# Mutating a minibinder against an eRF1 domain-containing protein

The target is an eRF1 domain-containing protein from Ecdysozoa.

Target sequence: MNTFFNLMATEPARAFYGLKHIEMANEHLAIETLLLSDSLFRSNDIKQRKKYVNLVESIKEQGANVLIFSSMHPSGEQLSLLSGIAAILKFPLHELEDEDMSDSDDADENNESNKK

Starting binder: SRVARRAIRQVKDLIRAVKREMKTASAATRDTLSKVLMLLRKAIRAIRAKSGNPRKVIKIYRLHLNIAISSLEVSGEGPGILRLLRRYRAGLDN

Backbone model:
Amino acid sequence: MNTFFNLMATEPARAFYGLKHIEMANEHLAIETLLLSDSLFRSNDIKQRKKYVNLVESIKEQGANVLIFSSMHPSGEQLSLLSGIAAILKFPLHELEDEDMSDSDDADENNESNKK
Amino acid sequence: SRVARRAIRQVKDLIRAVKREMKTASAATRDTLSKVLMLLRKAIRAIRAKSGNPRKVIKIYRLHLNIAISSLEVSGEGPGILRLLRRYRAGLDN
Repeated sequence: MNTFFNLMATEPARAFYGLKHIEMANEHLAIETLLLSDSLFRSNDIKQRKKYVNLVESIKEQGANVLIFSSMHPSGEQLSLLSGIAAILKFPLHELEDEDMSDSDDADENNESNKK
Repeated sequence: SRVARRAIRQVKDLIRAVKREMKTASAATRDTLSKVLMLLRKAIRAIRAKSGNPRKVIKIYRLHLNIAISSLEVSGEGPGILRLLRRYRAGLDN
């Protein structure tokens, strides 16, 4: 986890978390290291567990490293706070930040167009 | 939730301050501030995902503030933004 957080501070376009961004990064064959909380595999949601297993297998087949963290350890708790899934990328993917350009930065500069 | 809305408003204020600073910044400072901007945008997404849990919202927000502060401390750039981030982080303890 320390390497991941250092990259977020120094190279944030190579450090992502959340299932959607990880799936997108995998589509670009960009994942160098996948970080997972073990709690994802203990969920009562069988469909979700199967989805994570399939994703991990796809990523491992591409040669990525897979690191699994205990949710009972401080590093695993931090990872769980970030949705339990994170990745370090081989190269920056700035388009993951800009994929949804429609709402946050343009429309919200005046706090949802409310004049202050 | 009320906690999530306040946190998102504060992050949006920070984004506006960063964008304003980037307009007049050197290339080195602008590069560093673009990283902070990216972190603040990540923070909004993460806060929205946990908006129903006020304690997790505060933990997520504090985590992203800490990372953004570290980014500026490592680079030595953007002292005005650094002070602003530290002020917002301190406000979470009240």

However plausible they look, all structures and binding outcomes here are computed, not measured.

## Trial 1: R41->V

Q: Binder R41, in helix 2, only grazes target E97 and D98. Is R41->V beneficial, detrimental or neutral?

A: Detrimental, by prediction, so the starting binder remains the working design. Valine meets target D100 and S104, but the binder shifts and its K42 loses a hydrogen bond to the target A15 backbone. The rearrangement may cost more than it gains.

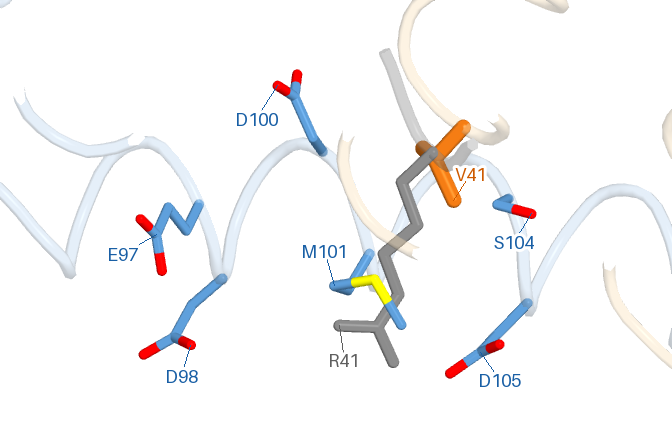
R41->V near target E97, D98, D100 and S104, with the old side chain gray, the new one orange and target residues blue. Here and below, any dashes link polar atoms that lie close in one sampled model; the description keeps to bonds found in a majority of the models.

## Trial 2: K12->R

Q: Binder K12, in helix 1, has no lasting target contact. True or false: the K12->R variant binds less tightly than the working design.

A: False; predicted binding is roughly equal, and K12 stays. Arginine forms a salt bridge with target D106, perhaps too exposed to water to add much.

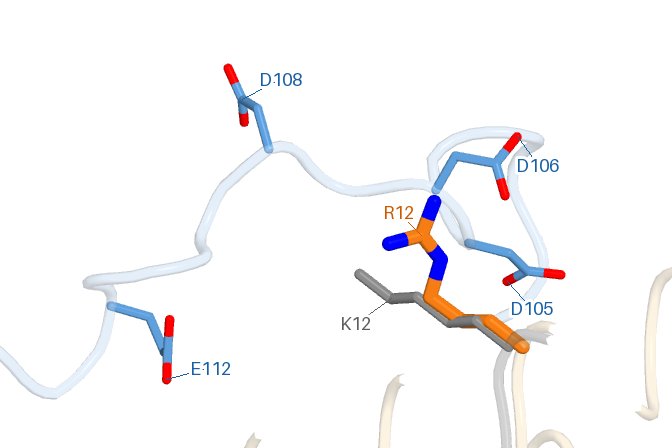
K12->R near target D105, D106 and D108.

## Trial 3: H64->F

Q: Binder H64, in helix 3, hydrogen-bonds to target Y17. Could you help me understand how H64->F affects recognition?

A: Predicted recognition improves, and F64 joins the working design. The ring nestles against target M8, Y17 and L82, while the backbone of binder A46 gains a hydrogen bond to that tyrosine. This largely nonpolar patch seems to prefer a nonpolar partner.

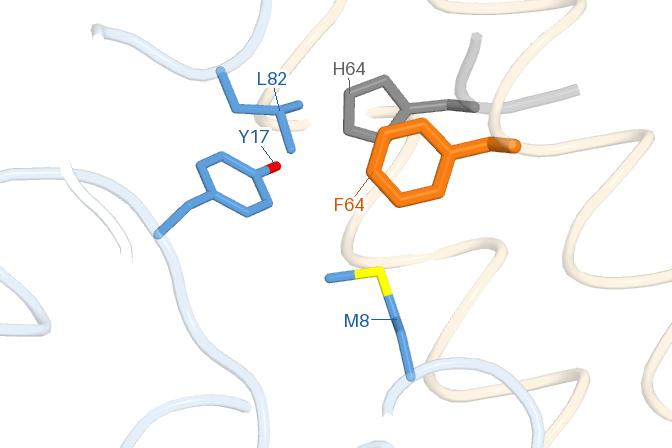
H64->F among target M8, Y17 and L82.

## Trial 4: K42->I

Q: Binder K42, in helix 2, lies against target M8, P12 and Y17, hydrogen-bonds to the P12 and A15 backbones, and pairs with E97. If the working design acquired K42->I, which way would binding move?

A: Sharply downward, the prediction says, so K42 stays. Isoleucine touches only target Y17. Being shorter and branched near the backbone, it probably cannot reach the other partners.

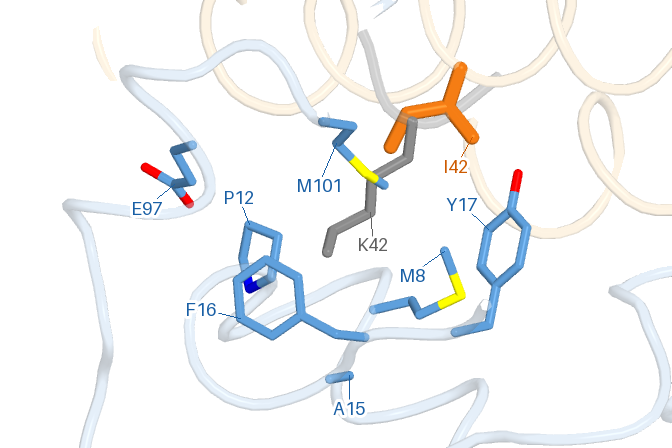
K42->I near target M8, P12, A15, Y17 and E97.

## Trial 5: F64->Q

Q: Binder F64 rests against target M8, Y17 and L82. Following F64->Q, how does the binder compare with the working design?

A: It is predicted to bind far worse, and F64 is kept. No reliable bound arrangement emerges, so contacts cannot explain the result. Polar glutamine is plausibly a poor substitute for the ring.

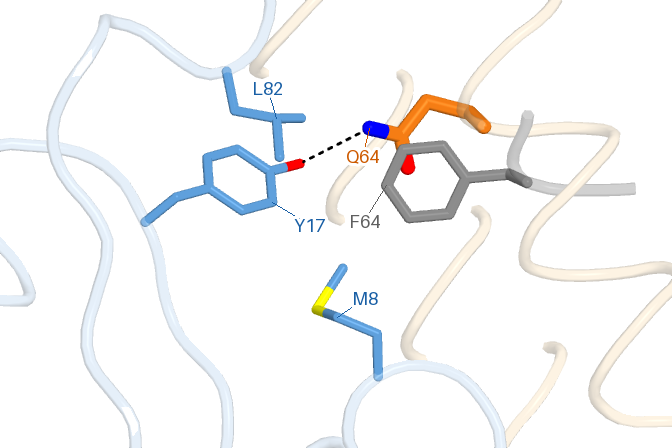
F64->Q with target M8, Y17 and L82.

## Trial 6: R45->F

Q: Binder R45, in helix 2, touches target H21 and forms a salt bridge with D100. Statement: R45->F would impair recognition. True?

A: True, modelled recognition is impaired, and R45 stays. Phenylalanine finds target Y17 and M101 instead, which apparently does not repay the loss of arginine's contacts and charge.

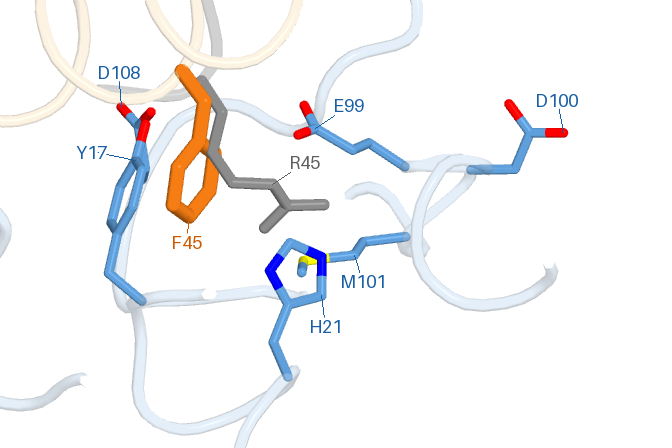
R45->F near target Y17, H21, D100 and M101.

## Trial 7: K35->E

Q: Binder K35, in helix 2, lies along target T10 and P12 and hydrogen-bonds to the T10 backbone. Which label fits K35->E: beneficial, detrimental or neutral?

A: Strongly detrimental in the prediction, so K35 stays. Glutamate keeps only the contact with target P12. It cannot donate a hydrogen bond to a backbone carbonyl, and its charge probably suits this acidic target poorly.

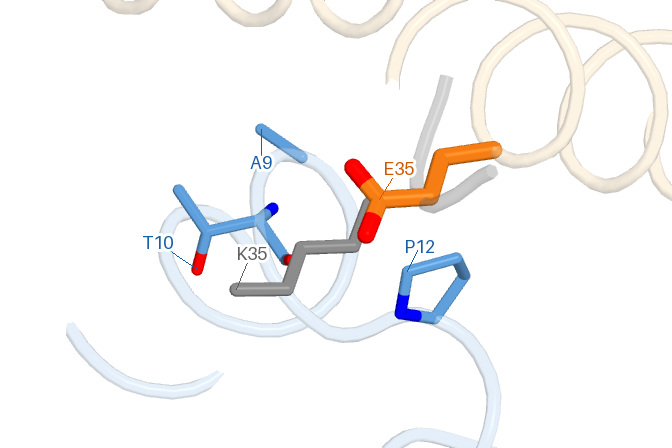
K35->E beside target A9, T10 and P12.

## Trial 8: R45->V

Q: Binder R45 still engages target H21 and D100. True or false: the R45->V variant binds less tightly than the working design.

A: True, it is expected to bind much less tightly and is set aside. Valine makes no lasting target contact, and binder K42 and A46 lose interactions too. A short, uncharged side chain likely cannot span the gap.

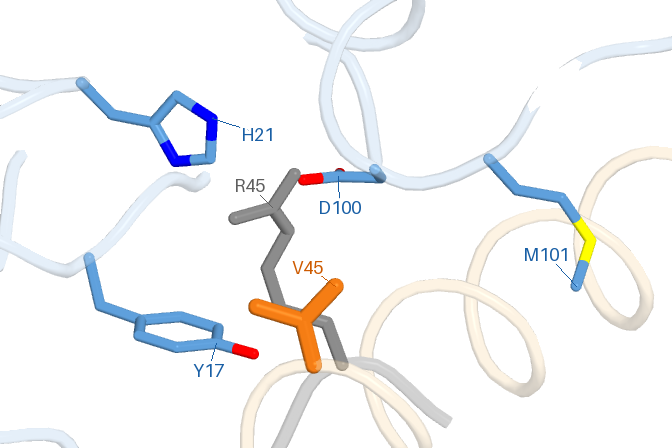
R45->V near target Y17, H21 and D100.

## Trial 9: V74->R

Q: Binder V74, in helix 3, makes no consistent contact with the target. I wonder, what does V74->R do to recognition?

A: Computed recognition improves, and R74 is carried forward. Arginine hydrogen-bonds to target N6 and leans on T10. Its length appears to extend the interface to residues that valine cannot reach.

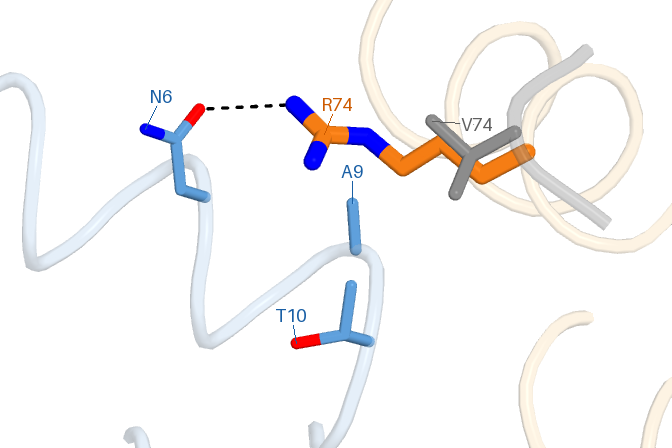
V74->R near target N6, A9 and T10.

## Trial 10: I15->V

Q: Binder I15, in helix 1, has no regular partner on the target. Supposing the working design acquired I15->V, where would binding go?

A: Probably nowhere; the prediction stays flat and I15 remains. Valine has no regular target partner either, and the binder seems to tolerate the smaller side chain.

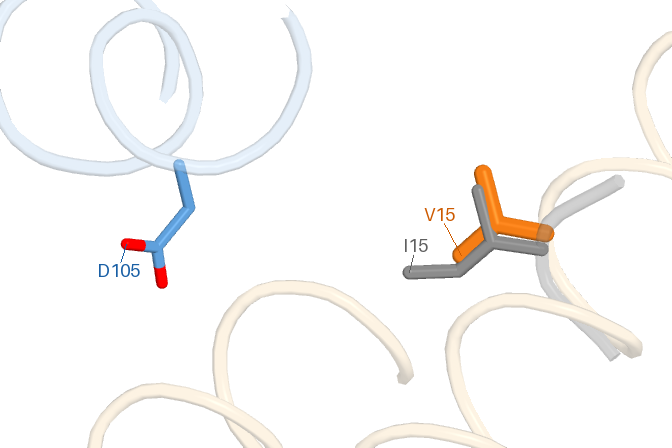
I15->V with target D105.

## Trial 11: K12->R

Q: With F64 and R74 in place, binder K12 just brushes target E109. Following K12->R in this setting, how does binding compare?

A: Predicted binding is comparable, and K12 is retained. Arginine only skims target S104, D105 and D108, suggesting that either positive residue serves about equally beside this acidic tail.

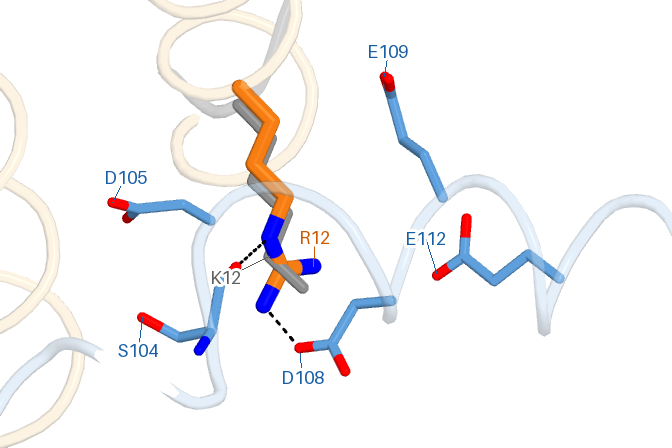
K12->R near target S104, D105, D108 and E109.

## Trial 12: I67->D

Q: Binder I67, in helix 3, sits against F5, M8 and A9 of a target helix. Is it true that I67->D would impair recognition?

A: True, predicted recognition is severely impaired, so I67 stays. Aspartate still meets target F5 and A9 but loses M8, and binder K35 and L39 also lose contacts. Burying a charge against this nonpolar surface is probably costly.

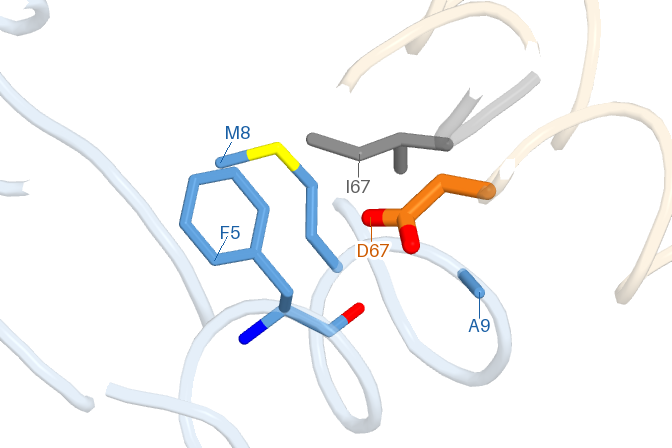
I67->D beside target F5, M8 and A9.

## Trial 13: K35->I

Q: Binder K35 contacts target T10 and P12, bonding to the T10 backbone. Would you call K35->I beneficial, detrimental or neutral?

A: Detrimental, as modelled, and the mutation is dropped. Isoleucine touches both residues but makes no hydrogen bond, and binder R74 loses contact with target T10. Nonpolar contact alone seems unable to replace lysine's charged tip.

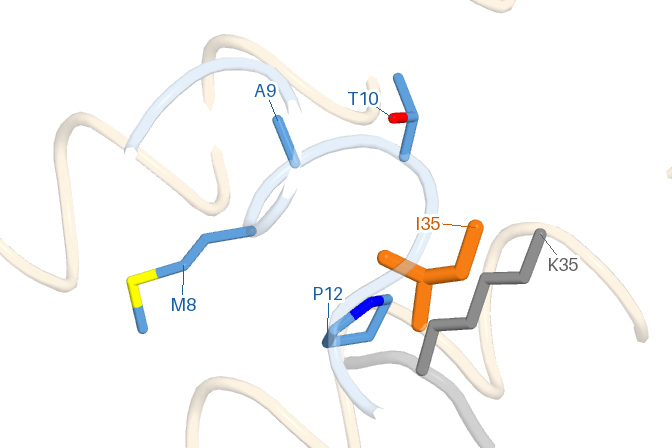
K35->I near target M8, A9, T10 and P12.

## Trial 14: K35->Q

Q: K35->Q puts a neutral amide where the binder's lysine meets target T10 and P12. True or false: this variant binds less tightly.

A: True, computed binding is weaker, and K35 stays. Glutamine preserves the hydrogen bond to the target T10 backbone and the P12 contact, but no longer lies against T10. Both neutral replacements fall short and glutamate falls further, which suggests that positive charge matters.

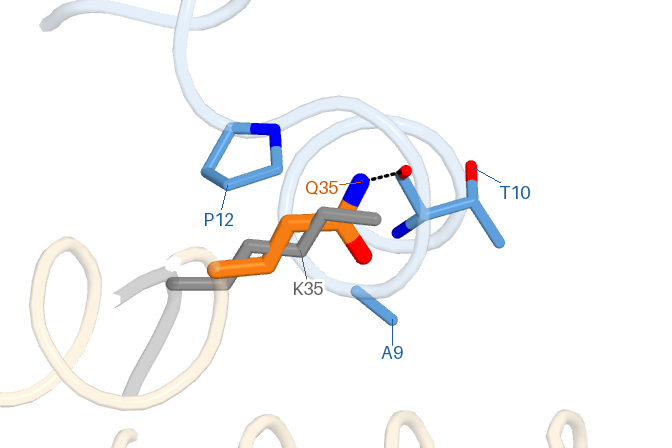
K35->Q beside target A9, T10 and P12.

## Trial 15: K42->M

Q: Binder K42 touches target M8, P12 and Y17, bonds to the P12 and A15 backbones, and forms a salt bridge with E97. Can you explain how K42->M affects recognition?

A: Recognition is predicted to improve, and M42 enters the working design. Methionine gives up the polar side-chain bonds but fits against target M8, F16 and Y17, keeping its own backbone's hydrogen bond to Y17. Elsewhere, binder K12 reaches target M101, and target D100 gains a salt bridge with binder K19 while losing one with binder R45. Given isoleucine's result, the site probably rewards flexible, nonpolar reach.

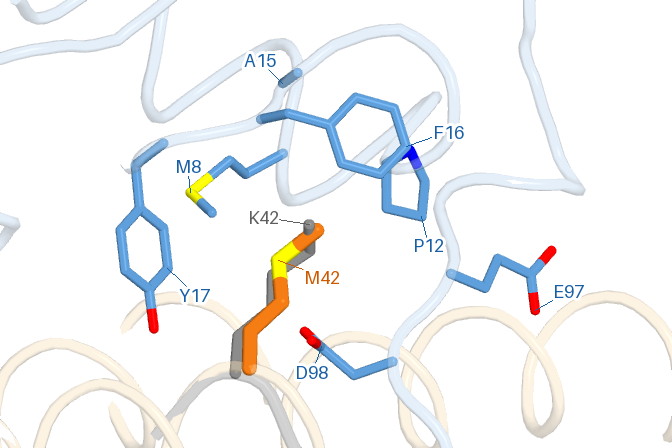
K42->M among target M8, P12, F16, Y17 and E97.

## Trial 16: M42->Q

Q: Binder M42 lies against target M8, F16 and Y17. If the working design took on M42->Q, in which direction would binding move?

A: Steeply downward, by prediction, so M42 stays. Glutamine holds on to target Y17 alone, and the salt bridges from binder K19 and R41 to target D100 disappear. Since glutamine is close to methionine in size, its polarity is the likely problem.

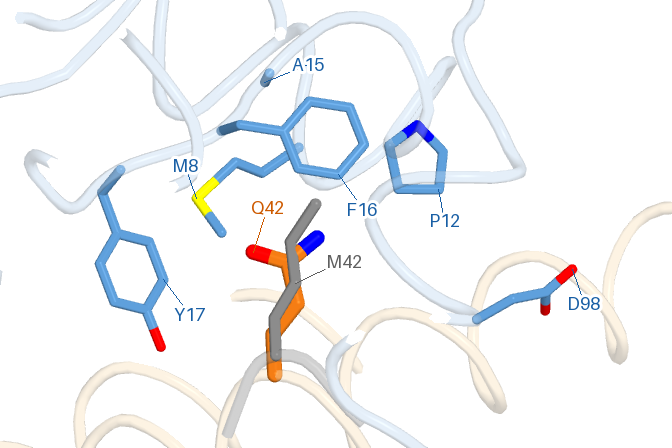
M42->Q near target M8, F16 and Y17.

## Trial 17: M38->N

Q: Binder M38, in helix 2, covers target P12, A13 and E97. After M38->N, how does the binder compare with the working design?

A: It is expected to bind far worse, and M38 is kept. Asparagine reaches only target P12, the binder shifts, and its K35 loses the hydrogen bond to target T10. Methionine's longer, nonpolar chain may help seat helix 2.

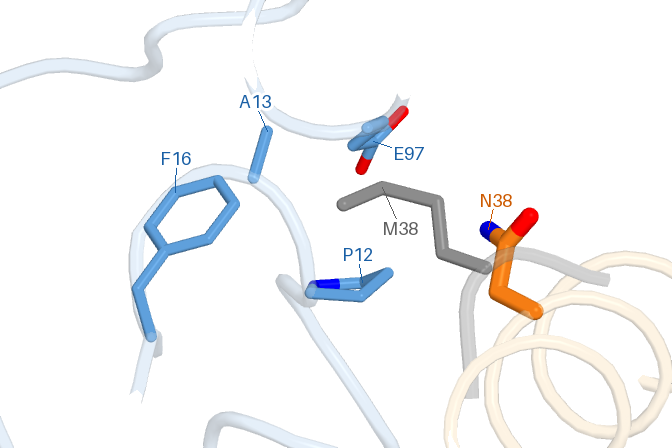
M38->N near target P12, A13 and E97.

## What this target wants from a binder

The best design overall carries H64->F, V74->R and K42->M. It is predicted to bind far better than the start, with a confidently modelled interface.

Final binder: SRVARRAIRQVKDLIRAVKREMKTASAATRDTLSKVLMLLRMAIRAIRAKSGNPRKVIKIYRLFLNIAISSLERSGEGPGILRLLRRYRAGLDN

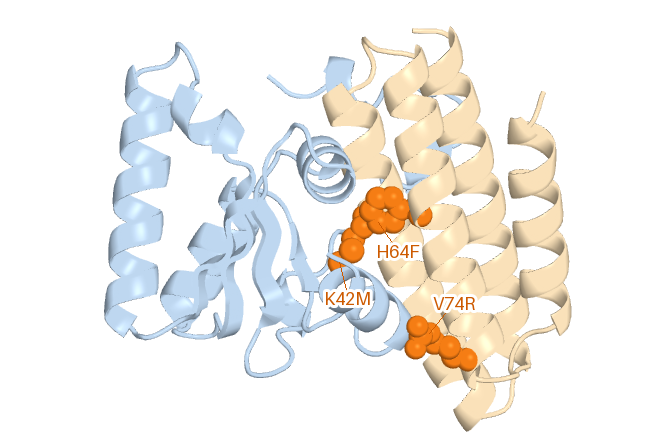
The final complex, with the target pale blue, the binder pale orange, and binder M42, F64 and R74 as orange spheres.

The predictions favor a nonpolar core on binder helices 2 and 3. It has methionine at 38 over target P12 and A13, a long, flexible methionine at 42 against target M8, F16 and Y17, phenylalanine at 64 beside target M8 and L82, and isoleucine at 67 on target F5, M8 and A9.

Around that core, they favor long, positive side chains. Binder K35 bonds to the target T10 backbone, binder R74 reaches target N6, and binder R41 and R45 pair with D100 and D98 in the target's acidic loop.

Conservative mutations at binder positions 12 and 15 make little predicted difference. The predictions argue against polar amides at 38, 42 or 64, negative charge at 35 or 67, isoleucine at 42, and giving up the positive side chains at 35, 41 or 45.